The target was a bacterial DUF3303 domain-containing protein.

Target sequence: MKYMIIERYRPGRVKEIYERFDAKGRMMPEGVKYIGSWINTDVTVCYQLMESDSEEKLQEWIRCWSDLVDFEIVPVISSATARGKVFTK

Starting antibody Fv, numbered sequentially along each chain: VH: DVQLQESGPSLVKPSQTLSLTCSVTGDSSTSINWSWIRKFPGNRLEYMGYVSYSGFTGYNPSLKSRISITRDTSKNQYYLDLNSVTTEDTATYYCANFSPHYWGQGTLVTVSA VL: DIVLTQSPATLSVTPGNSVSLSCRASQSVKFLLHWYQQKSHESPRLLIKFADELESGIPSRFSGSGSGTDFTLSINSVETEDFGMYFCQQLRGSLVTFGGGTKLEIK

Here is the predicted structure of the unmutated complex.
């Protein structure tokens, strides 16, 4: 399943986020796939598209960052899939 | 400043259900998972499980048939139910989050006839 | 299930000397390892997060190193308030696990 992850950087922690990223990478567990991410121009919120077969694996990844970042996890589907749901009984 | 407080009975009889409440005060993130951990008399720590922001649960397989972790977000409270207890369930019980680090004070629960 | 083996079980030290505590994982936990101190009748206190990051408010005499399967907590110039239990914790697997602990005591 695909998830849009909204990452709100905790105030004053942005340098520490990038320092950890430079030292340790994203720390992706097996079964979690990074697809892409975009950051607002103020570098306070990241919108990251992920794919995972289980929330348990996604939670494993979230633990690597949750001291620095507030997460909102939104399950998402494509626009084509959404159209199919709207017009199916 | 986030603070955690465990509450519930200090004495439970064998075969009963142990029920504990974790009350959370202060600012809390919507992304925090709340875990239950217990410490046995021999200083061994055991992770019991968690409930996520979205209501997903993960349990220690050794407890999976007996454990339930639930939440009431309107009260900012998190609950542990452990069914069919024995004297081997005597321990100090903590609610916690590991990242960011928050641990409650712990509550001793004795299982005795 | 990831087993953490801490050694030694007990470590006796004269204050002012330096010590190292070992934690070995049965399989790689990458950097997802925390170190805690627990004194009698207290909650665990986080010292080191993610193998080597010092928690805010923890004295700089504490440091962590390692990755993968072999991890070390170092205490430079042990002080009398440092005596107590030390636990490692891994957070990589679906099941969080703890080591059996190392007791640090006065020699």
């Amino acid at each position: 399943m695909k998830y849009m992850i909204i990452e709100r950087y905790r105030p004053g922690r942005v340098k520490e986020i990038y320092e950890r990223f430079d030292a340790k990478g994203r720390m992706m567990p097996e079964g979690v796939k990074y697809i892409g991410s975009w950051i607002n121009t103020d570098v306070t919120v990241c919108y990251q598209l992920m794919e995972s077969d289980s929330e348990e694996k996604l939670q494993e990844w979230i633990r690597c960052w949750s001291d620095l970042v507030d997460f909102e996890i939104v399950p998402v589907i494509s626009s084509a899939t959404a159209r199919g749901k709207v017009f199916t009984k | 400043d986030v603070q955690l407080q465990e509450s519930g009975p200090s004495l439970v009889k064998p075969s009963q259900t142990l029920s504990l409440t974790c009350s959370v005060t202060g600012d809390s993130s919507t992304s925090i998972n709340w875990s239950w951990i217990r410490k046995f008399p021999g200083n061994r720590l055991e992770y019991m499980g968690y409930v996520s922001y979205s209501g997903f649960t993960g349990y220690n397989p050794s407890l999976k048939s007996r454990i339930s972790i639930t939440r009431d977000t309107s009260k900012n409270q998190y609950y542990l139910d452990l069914n069919s207890v024995t004297t081997e369930d005597t321990a100090t019980y903590y609610c916690a989050n590991f990242s960011p680090h928050y641990w409650g004070q712990g509550t001793l629960v004795t299982v005795s006839a | 299930d990831i087993v953490l083996t801490q050694s030694p079980a007990t470590l006796s030290v004269t204050p002012g000397n330096s010590v190292s505590l070992s934690c070995r994982a049965s399989q790689s936990v990458k950097f997802l390892l925390h170190w805690y101190q627990q004194k009698s009748h207290e909650s665990p206190r986080l010292l080191i997060k993610f193998a080597d990051e010092l928690e805010s408010g923890i004295p700089s005499r504490f440091s962590g190193s390692g990755s993968g399967t072999d991890f070390t907590l170092s205490i430079n110039s042990v002080e009398t308030e440092d005596f107590g239990m030390y636990f490692c914790q891994q957070l990589r697997g679906s099941l969080v696990t703890f080591g059996g602990g190392t007791k640090l005591e006065i020699k």

Nothing was measured here: every structure and every effect on binding came from a prediction model.

The first mutant combined heavy-chain S29Y/S31N with light-chain D52W, and the model estimated that it diminished binding. In the starting design, heavy-chain S29 and S31 of CDR-H1 had hydrogen-bonded to target D70 and the backbone of target F71, respectively, while light-chain D52 formed a salt bridge with target K24. The mutant could not be placed reliably, so the loss could not be traced to any one replacement. The starting design remained the template.

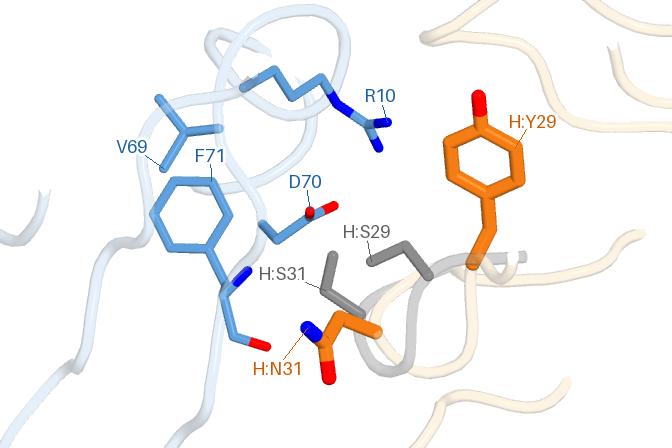
Heavy-chain S29Y/S31N is shown near target R10, D70 and F71, with old side chains in gray, new ones in orange and target residues in blue. Dashes in these pictures mark polar contacts in a single prediction; the discussion ignores those that don't recur across predictions.

Heavy-chain S54G/F56L with light-chain F50D greatly decreased the predicted affinity. Heavy-chain S54 had hydrogen-bonded to target E55, heavy-chain F56 had rested against target E55 and E56, and light-chain F50 had covered target R20, R63 and C64. No dependable pose emerged, although removing aromatic surface from both chains was a plausible cause.

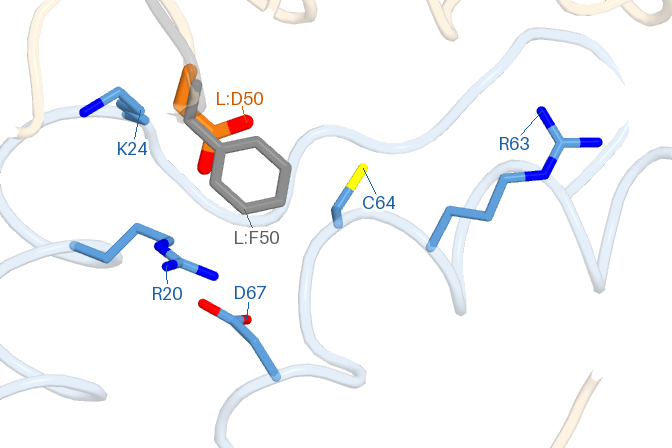
Light-chain F50D is laid onto the template's pose beside target R20, K24, R63 and C64.

Heavy-chain G58S was evaluated next, and the prediction was favorable. Glycine at this CDR-H2 position had made no lasting contact, whereas serine hydrogen-bonded to target E56, probably because its small hydroxyl suited the nearby carboxylate. Light-chain F50 also gained a backbone hydrogen bond to target K24. This mutant became the template.

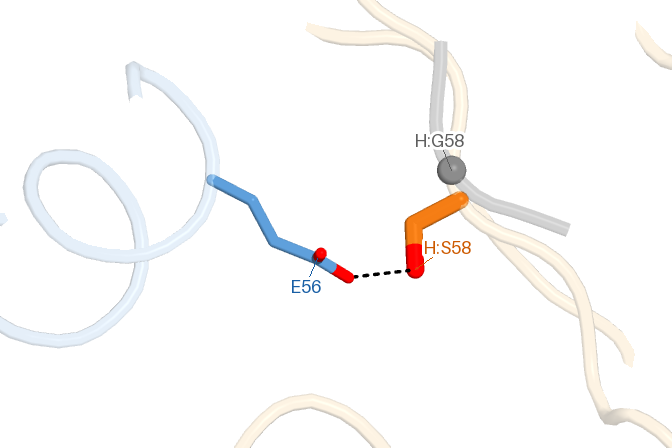
Heavy-chain G58S is shown with target E56.

After light-chain F50Y, modelled binding moved downward relative to the new template. The CDR-L2 phenylalanine had lain against target R20, K24 and C64. Tyrosine exchanged the K24 packing for packing against target D67, and hydrogen-bonded to D67 and the backbone of target R63. Meanwhile, light-chain S94 lost its hold on target E56 and E60, suggesting that the new bonds came at a cost elsewhere.

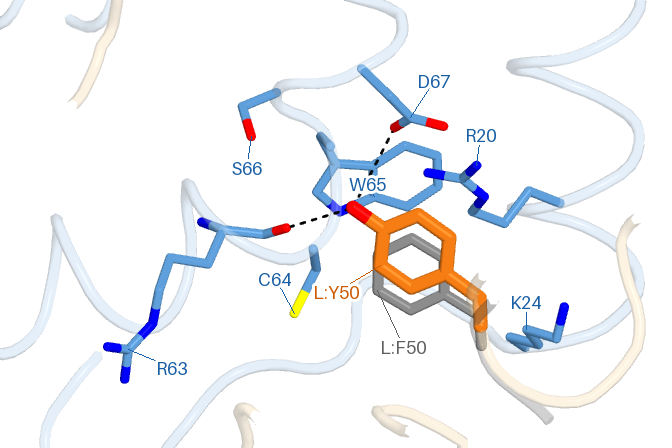
Light-chain F50Y is shown among target R20, K24, R63, C64 and D67.

With heavy-chain S52D/Y53K and light-chain G93N, the antibody was expected to bind far less avidly. Heavy-chain S52 had only grazed target E55 and Q59, and heavy-chain Y53 target Q59, I62, F71 and I73. The backbone of light-chain G93 had hydrogen-bonded to target R63. An aspartate near E55 may have been repelled, but without a trustworthy pose this remained conjecture.

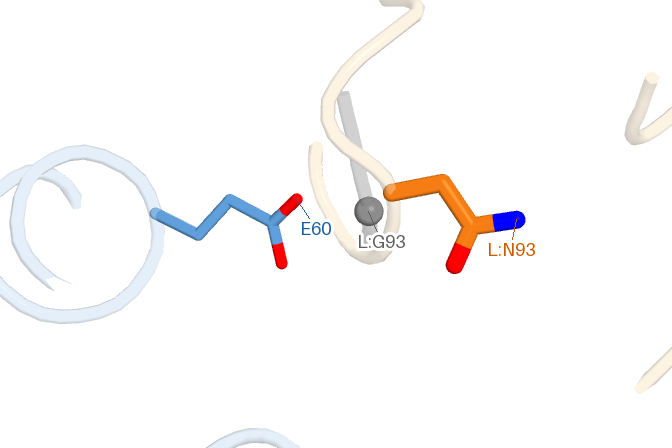
Light-chain G93N is shown near target E60.

The model estimated that light-chain K30A sharply diminished binding. This CDR-L1 lysine had merely brushed target M28, yet the alanine mutant had no reliable placement on the target. The contacts did not explain so large an effect.

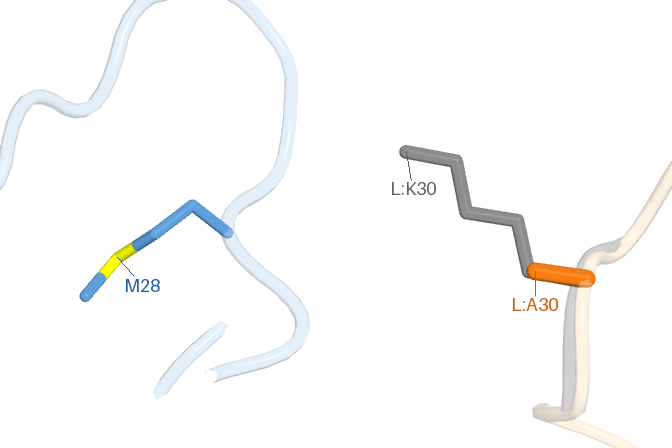
Light-chain K30A is laid onto the template's pose near target M28.

Heavy-chain S29Y alone left the predicted affinity essentially unaltered. The serine's hydrogen bond to target D70 gave way to glancing contact with target R10 and D70, so that bond appeared dispensable. The template was kept.

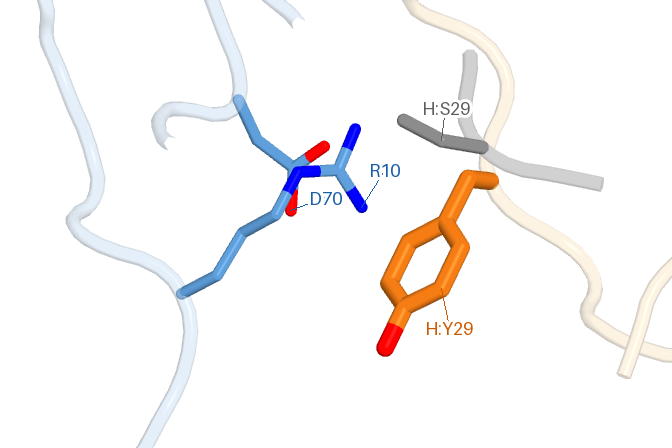
Heavy-chain S29Y is shown with target R10 and D70.

For light-chain F50L, the computed verdict was neutral. Leucine still packed against target R20 and K24, although it gave up target C64 and the backbone hydrogen bond to K24. A sizeable nonpolar side chain apparently sufficed without a ring. The replacement was not carried forward.

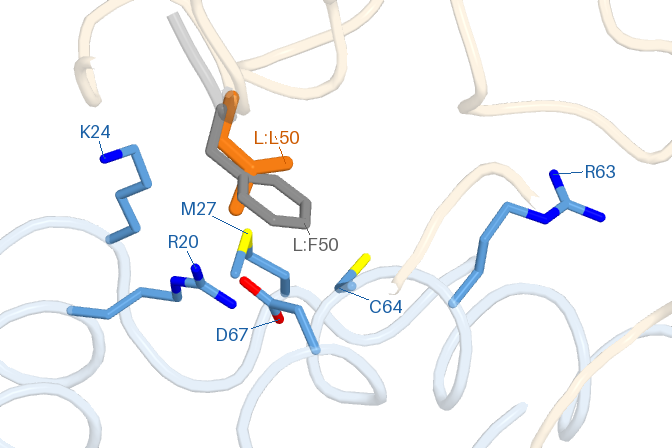
Light-chain F50L is shown among target R20, K24, M27 and C64.

Modelled binding moved steeply downward after heavy-chain P100A with light-chain F50N/L91N. In the template, heavy-chain P100 lay against target S66 and D67, light-chain F50 covered target R20, K24 and C64, and the backbone of light-chain L91 bonded to target R63. Lost nonpolar surface may have mattered, but the pose was uncertain and the replacements could not be separated.

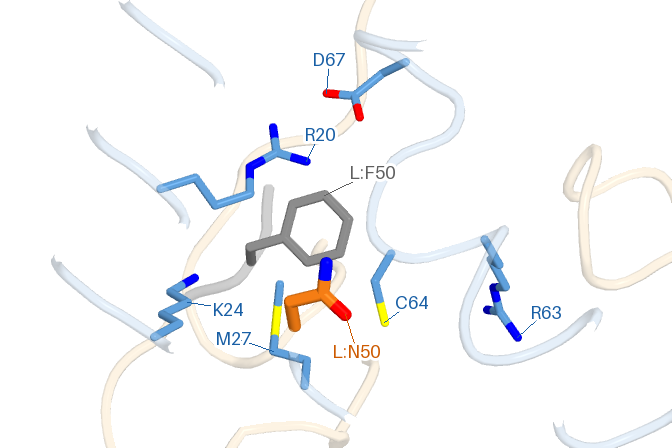
Light-chain F50N is shown among target R20, K24, R63 and C64.

With heavy-chain S31R, the antibody was expected to bind much as before. Serine had hydrogen-bonded to the backbone of target F71, whereas arginine formed salt bridges with target D70 and E72, and heavy-chain Y53 gained a bond to the backbone of target I73. However, the arginine sat near the like charge of target R8, and hydrogen bonds from heavy-chain S29 to target D70 and light-chain L91 to target R63 disappeared. Gains and losses seemingly cancelled, and the template stood.

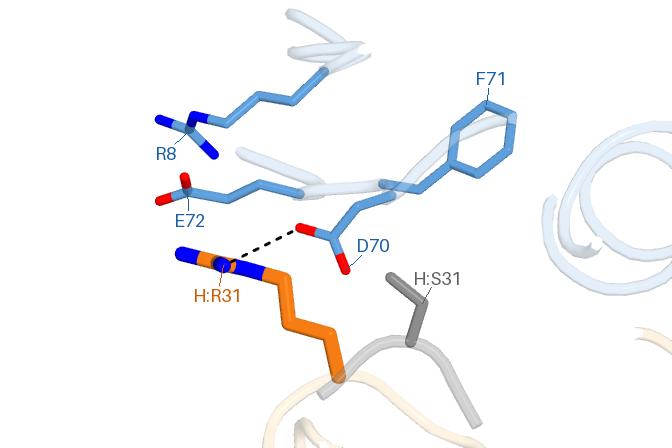
Heavy-chain S31R is shown with target R8, D70, F71 and E72.

The model estimated that heavy-chain S99Y with light-chain L91D/G93N weakened binding. Heavy-chain S99 in CDR-H3 had hydrogen-bonded to target R63, S66 and D67, while tyrosine only packed against them. Light-chain D91 formed a salt bridge with R63, but the backbone bonds from light-chain positions 91 and 93 to that arginine vanished, as did the bond from heavy-chain N33 to target Q59. The new charge pair probably could not repay the lost network.

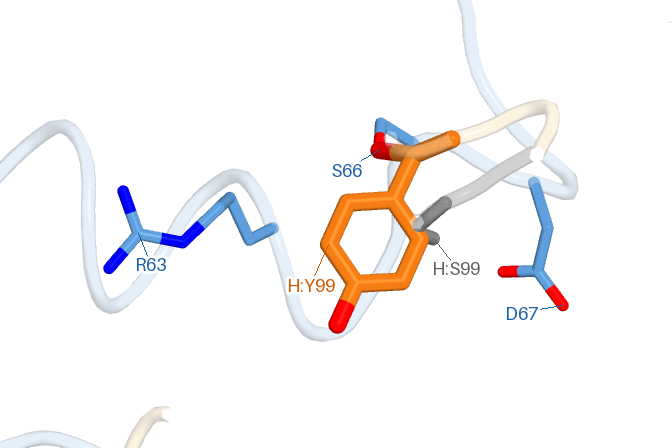
Heavy-chain S99Y is shown with target R63, S66 and D67.

Heavy-chain S52T/Y53R/P100F increased the predicted affinity. Threonine, with its extra methyl group, packed against target Q59, which serine had only skimmed. Arginine made no persistent contact in place of tyrosine's faint ones, and phenylalanine just grazed target R63, giving up proline's packing against target S66 and D67. Elsewhere, heavy-chain F98 settled against target Q59 and R63, and heavy-chain S58 against target E56, while heavy-chain S29, S54 and S99 lost hydrogen bonds. The benefit may have come from this redistributed packing, though no single replacement could be credited. This mutant became the template.

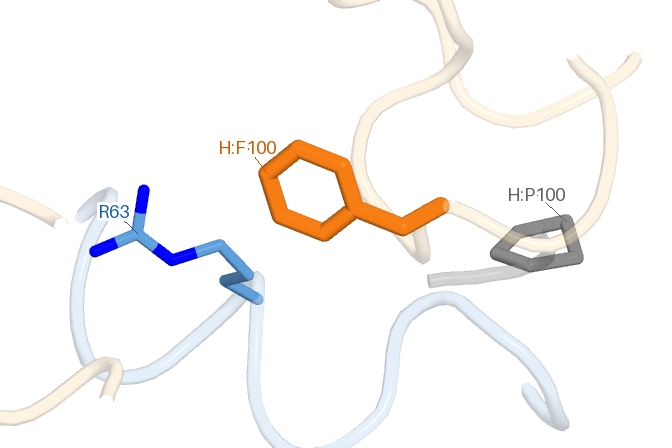
Heavy-chain P100F is shown near target R63, with the previous binder laid onto the new pose.

Heavy-chain S29Y was evaluated on this template, and the prediction was neutral. Serine by now scarcely reached target D70, and tyrosine found no stable partner, so there seemed little to lose or gain. Serine was retained.

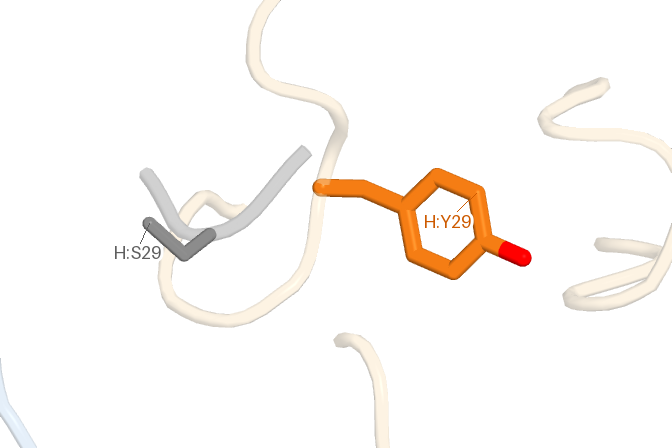
Heavy-chain S29Y is shown with the template laid onto the new pose and no target residue near enough to draw.

After heavy-chain F98G, computed binding moved downward. The CDR-H3 ring had pressed against target Q59 and R63, whereas glycine made only slight contact with target S66. Heavy-chain S58 also stopped packing against target E56, and new contact between heavy-chain I32 and target I62 apparently did not compensate.

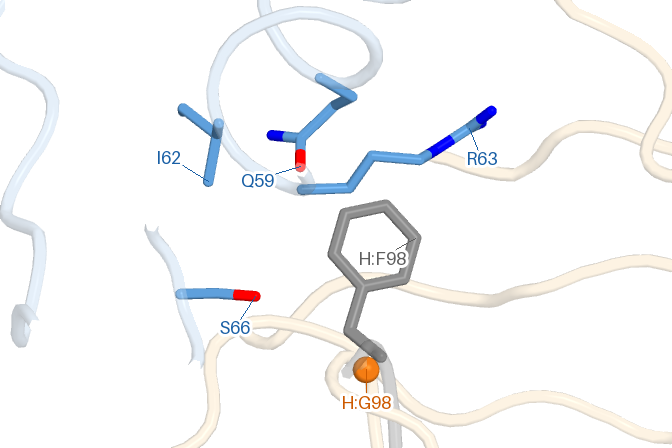
Heavy-chain F98G is shown with target Q59, I62, R63 and S66.

With light-chain F50S, the antibody was predicted to bind far less avidly. Where phenylalanine had spanned target R20, K24 and C64, serine hardly reached R20. Heavy-chain F98 gained packing against target I62, while heavy-chain S58 lost its packing against target E56. Given the earlier tolerance of leucine, serine was probably too small and polar to cover the hydrocarbon stems of the target's arginine and lysine.

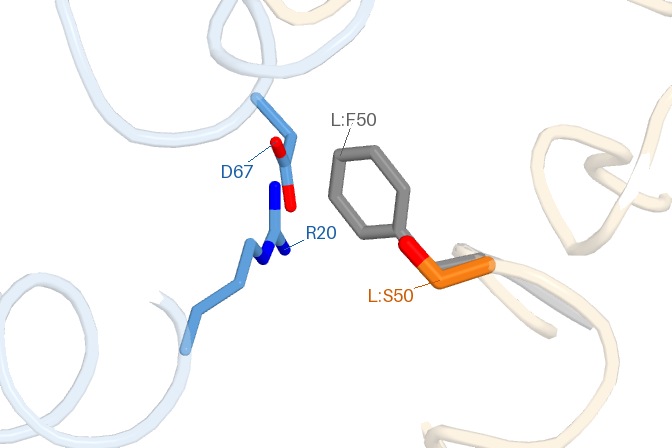
Light-chain F50S is shown near target R20 and D67, with the template laid onto the new pose.

The model estimated that heavy-chain I32R greatly diminished binding. Isoleucine had lightly touched target F71. Arginine formed a salt bridge with target D70 but approached the positive charge of target R10, and the pose shifted. New hydrogen bonds appeared, yet heavy-chain N33 and T52 lost their contacts with target Q59, and heavy-chain F56 its packing against target E56. The salt bridge seemed to come at the expense of the established fit.

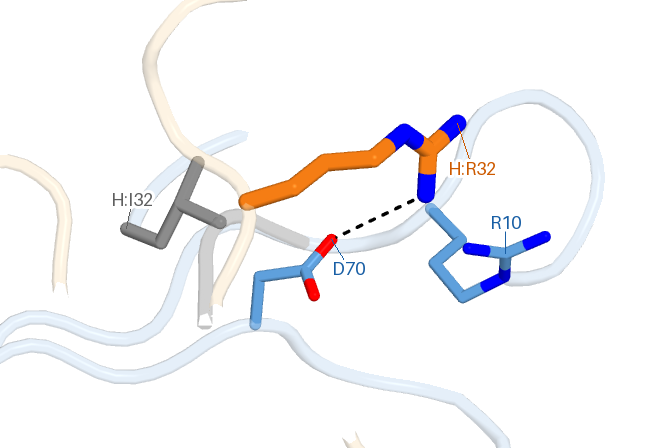
Heavy-chain I32R is shown near target R10 and D70, with the template laid onto the new pose.

Light-chain D52R decreased the predicted affinity. Aspartate had paired with target K24, whereas arginine found no lasting partner. Light-chain F50 also lost its backbone bond to K24, and light-chain E53 its packing against target R20. Reversing the charge probably loosened CDR-L2 from this basic patch.

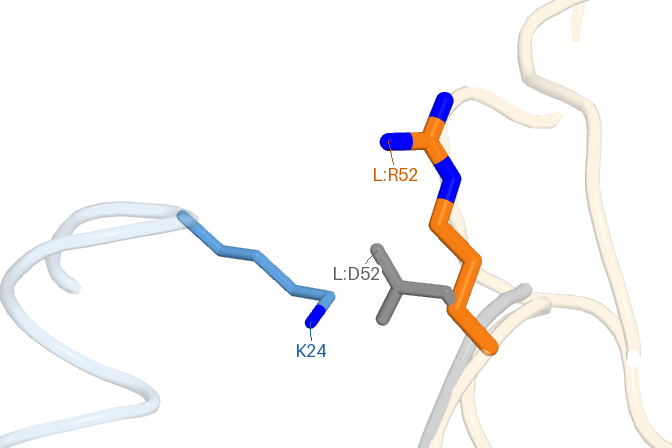
Light-chain D52R is shown with target K24.

The best design overall carried heavy-chain S52T/Y53R/G58S/P100F and an unchanged light chain. It was predicted to bind far better than the starting design, through a confidently modelled interface.

Final sequence: VH: DVQLQESGPSLVKPSQTLSLTCSVTGDSSTSINWSWIRKFPGNRLEYMGYVTRSGFTSYNPSLKSRISITRDTSKNQYYLDLNSVTTEDTATYYCANFSFHYWGQGTLVTVSA VL: DIVLTQSPATLSVTPGNSVSLSCRASQSVKFLLHWYQQKSHESPRLLIKFADELESGIPSRFSGSGSGTDFTLSINSVETEDFGMYFCQQLRGSLVTFGGGTKLEIK

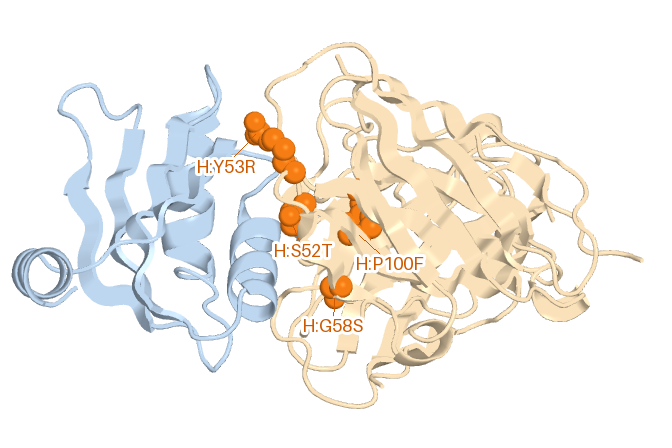
The whole final complex is shown with the target in pale blue, the binder in pale orange and the side chains that differ from the start as orange spheres.

The predictions favored a binder that gripped the target's helices with both chains. Target E55, E56, Q59 and R63 were best met by aromatic packing from heavy-chain Y50, F56 and F98, alongside compact polar residues at heavy-chain N33, T52 and S58. Light-chain L91 and the backbone of light-chain G93 also held R63, although neither was tested alone. Target R20, K24 and C64 called for a substantial nonpolar side chain at light-chain position 50, either phenylalanine or leucine, next to the acidic light-chain D52 and E53.

The predictions disfavored serine or tyrosine at light-chain position 50, arginine at light-chain position 52 or heavy-chain position 32, glycine in place of heavy-chain F98 and, for unexplained reasons, alanine in place of light-chain K30. New salt bridges to the target strand around D70 brought no computed gain, and added contacts appeared worthwhile only when the fit against the helices was preserved.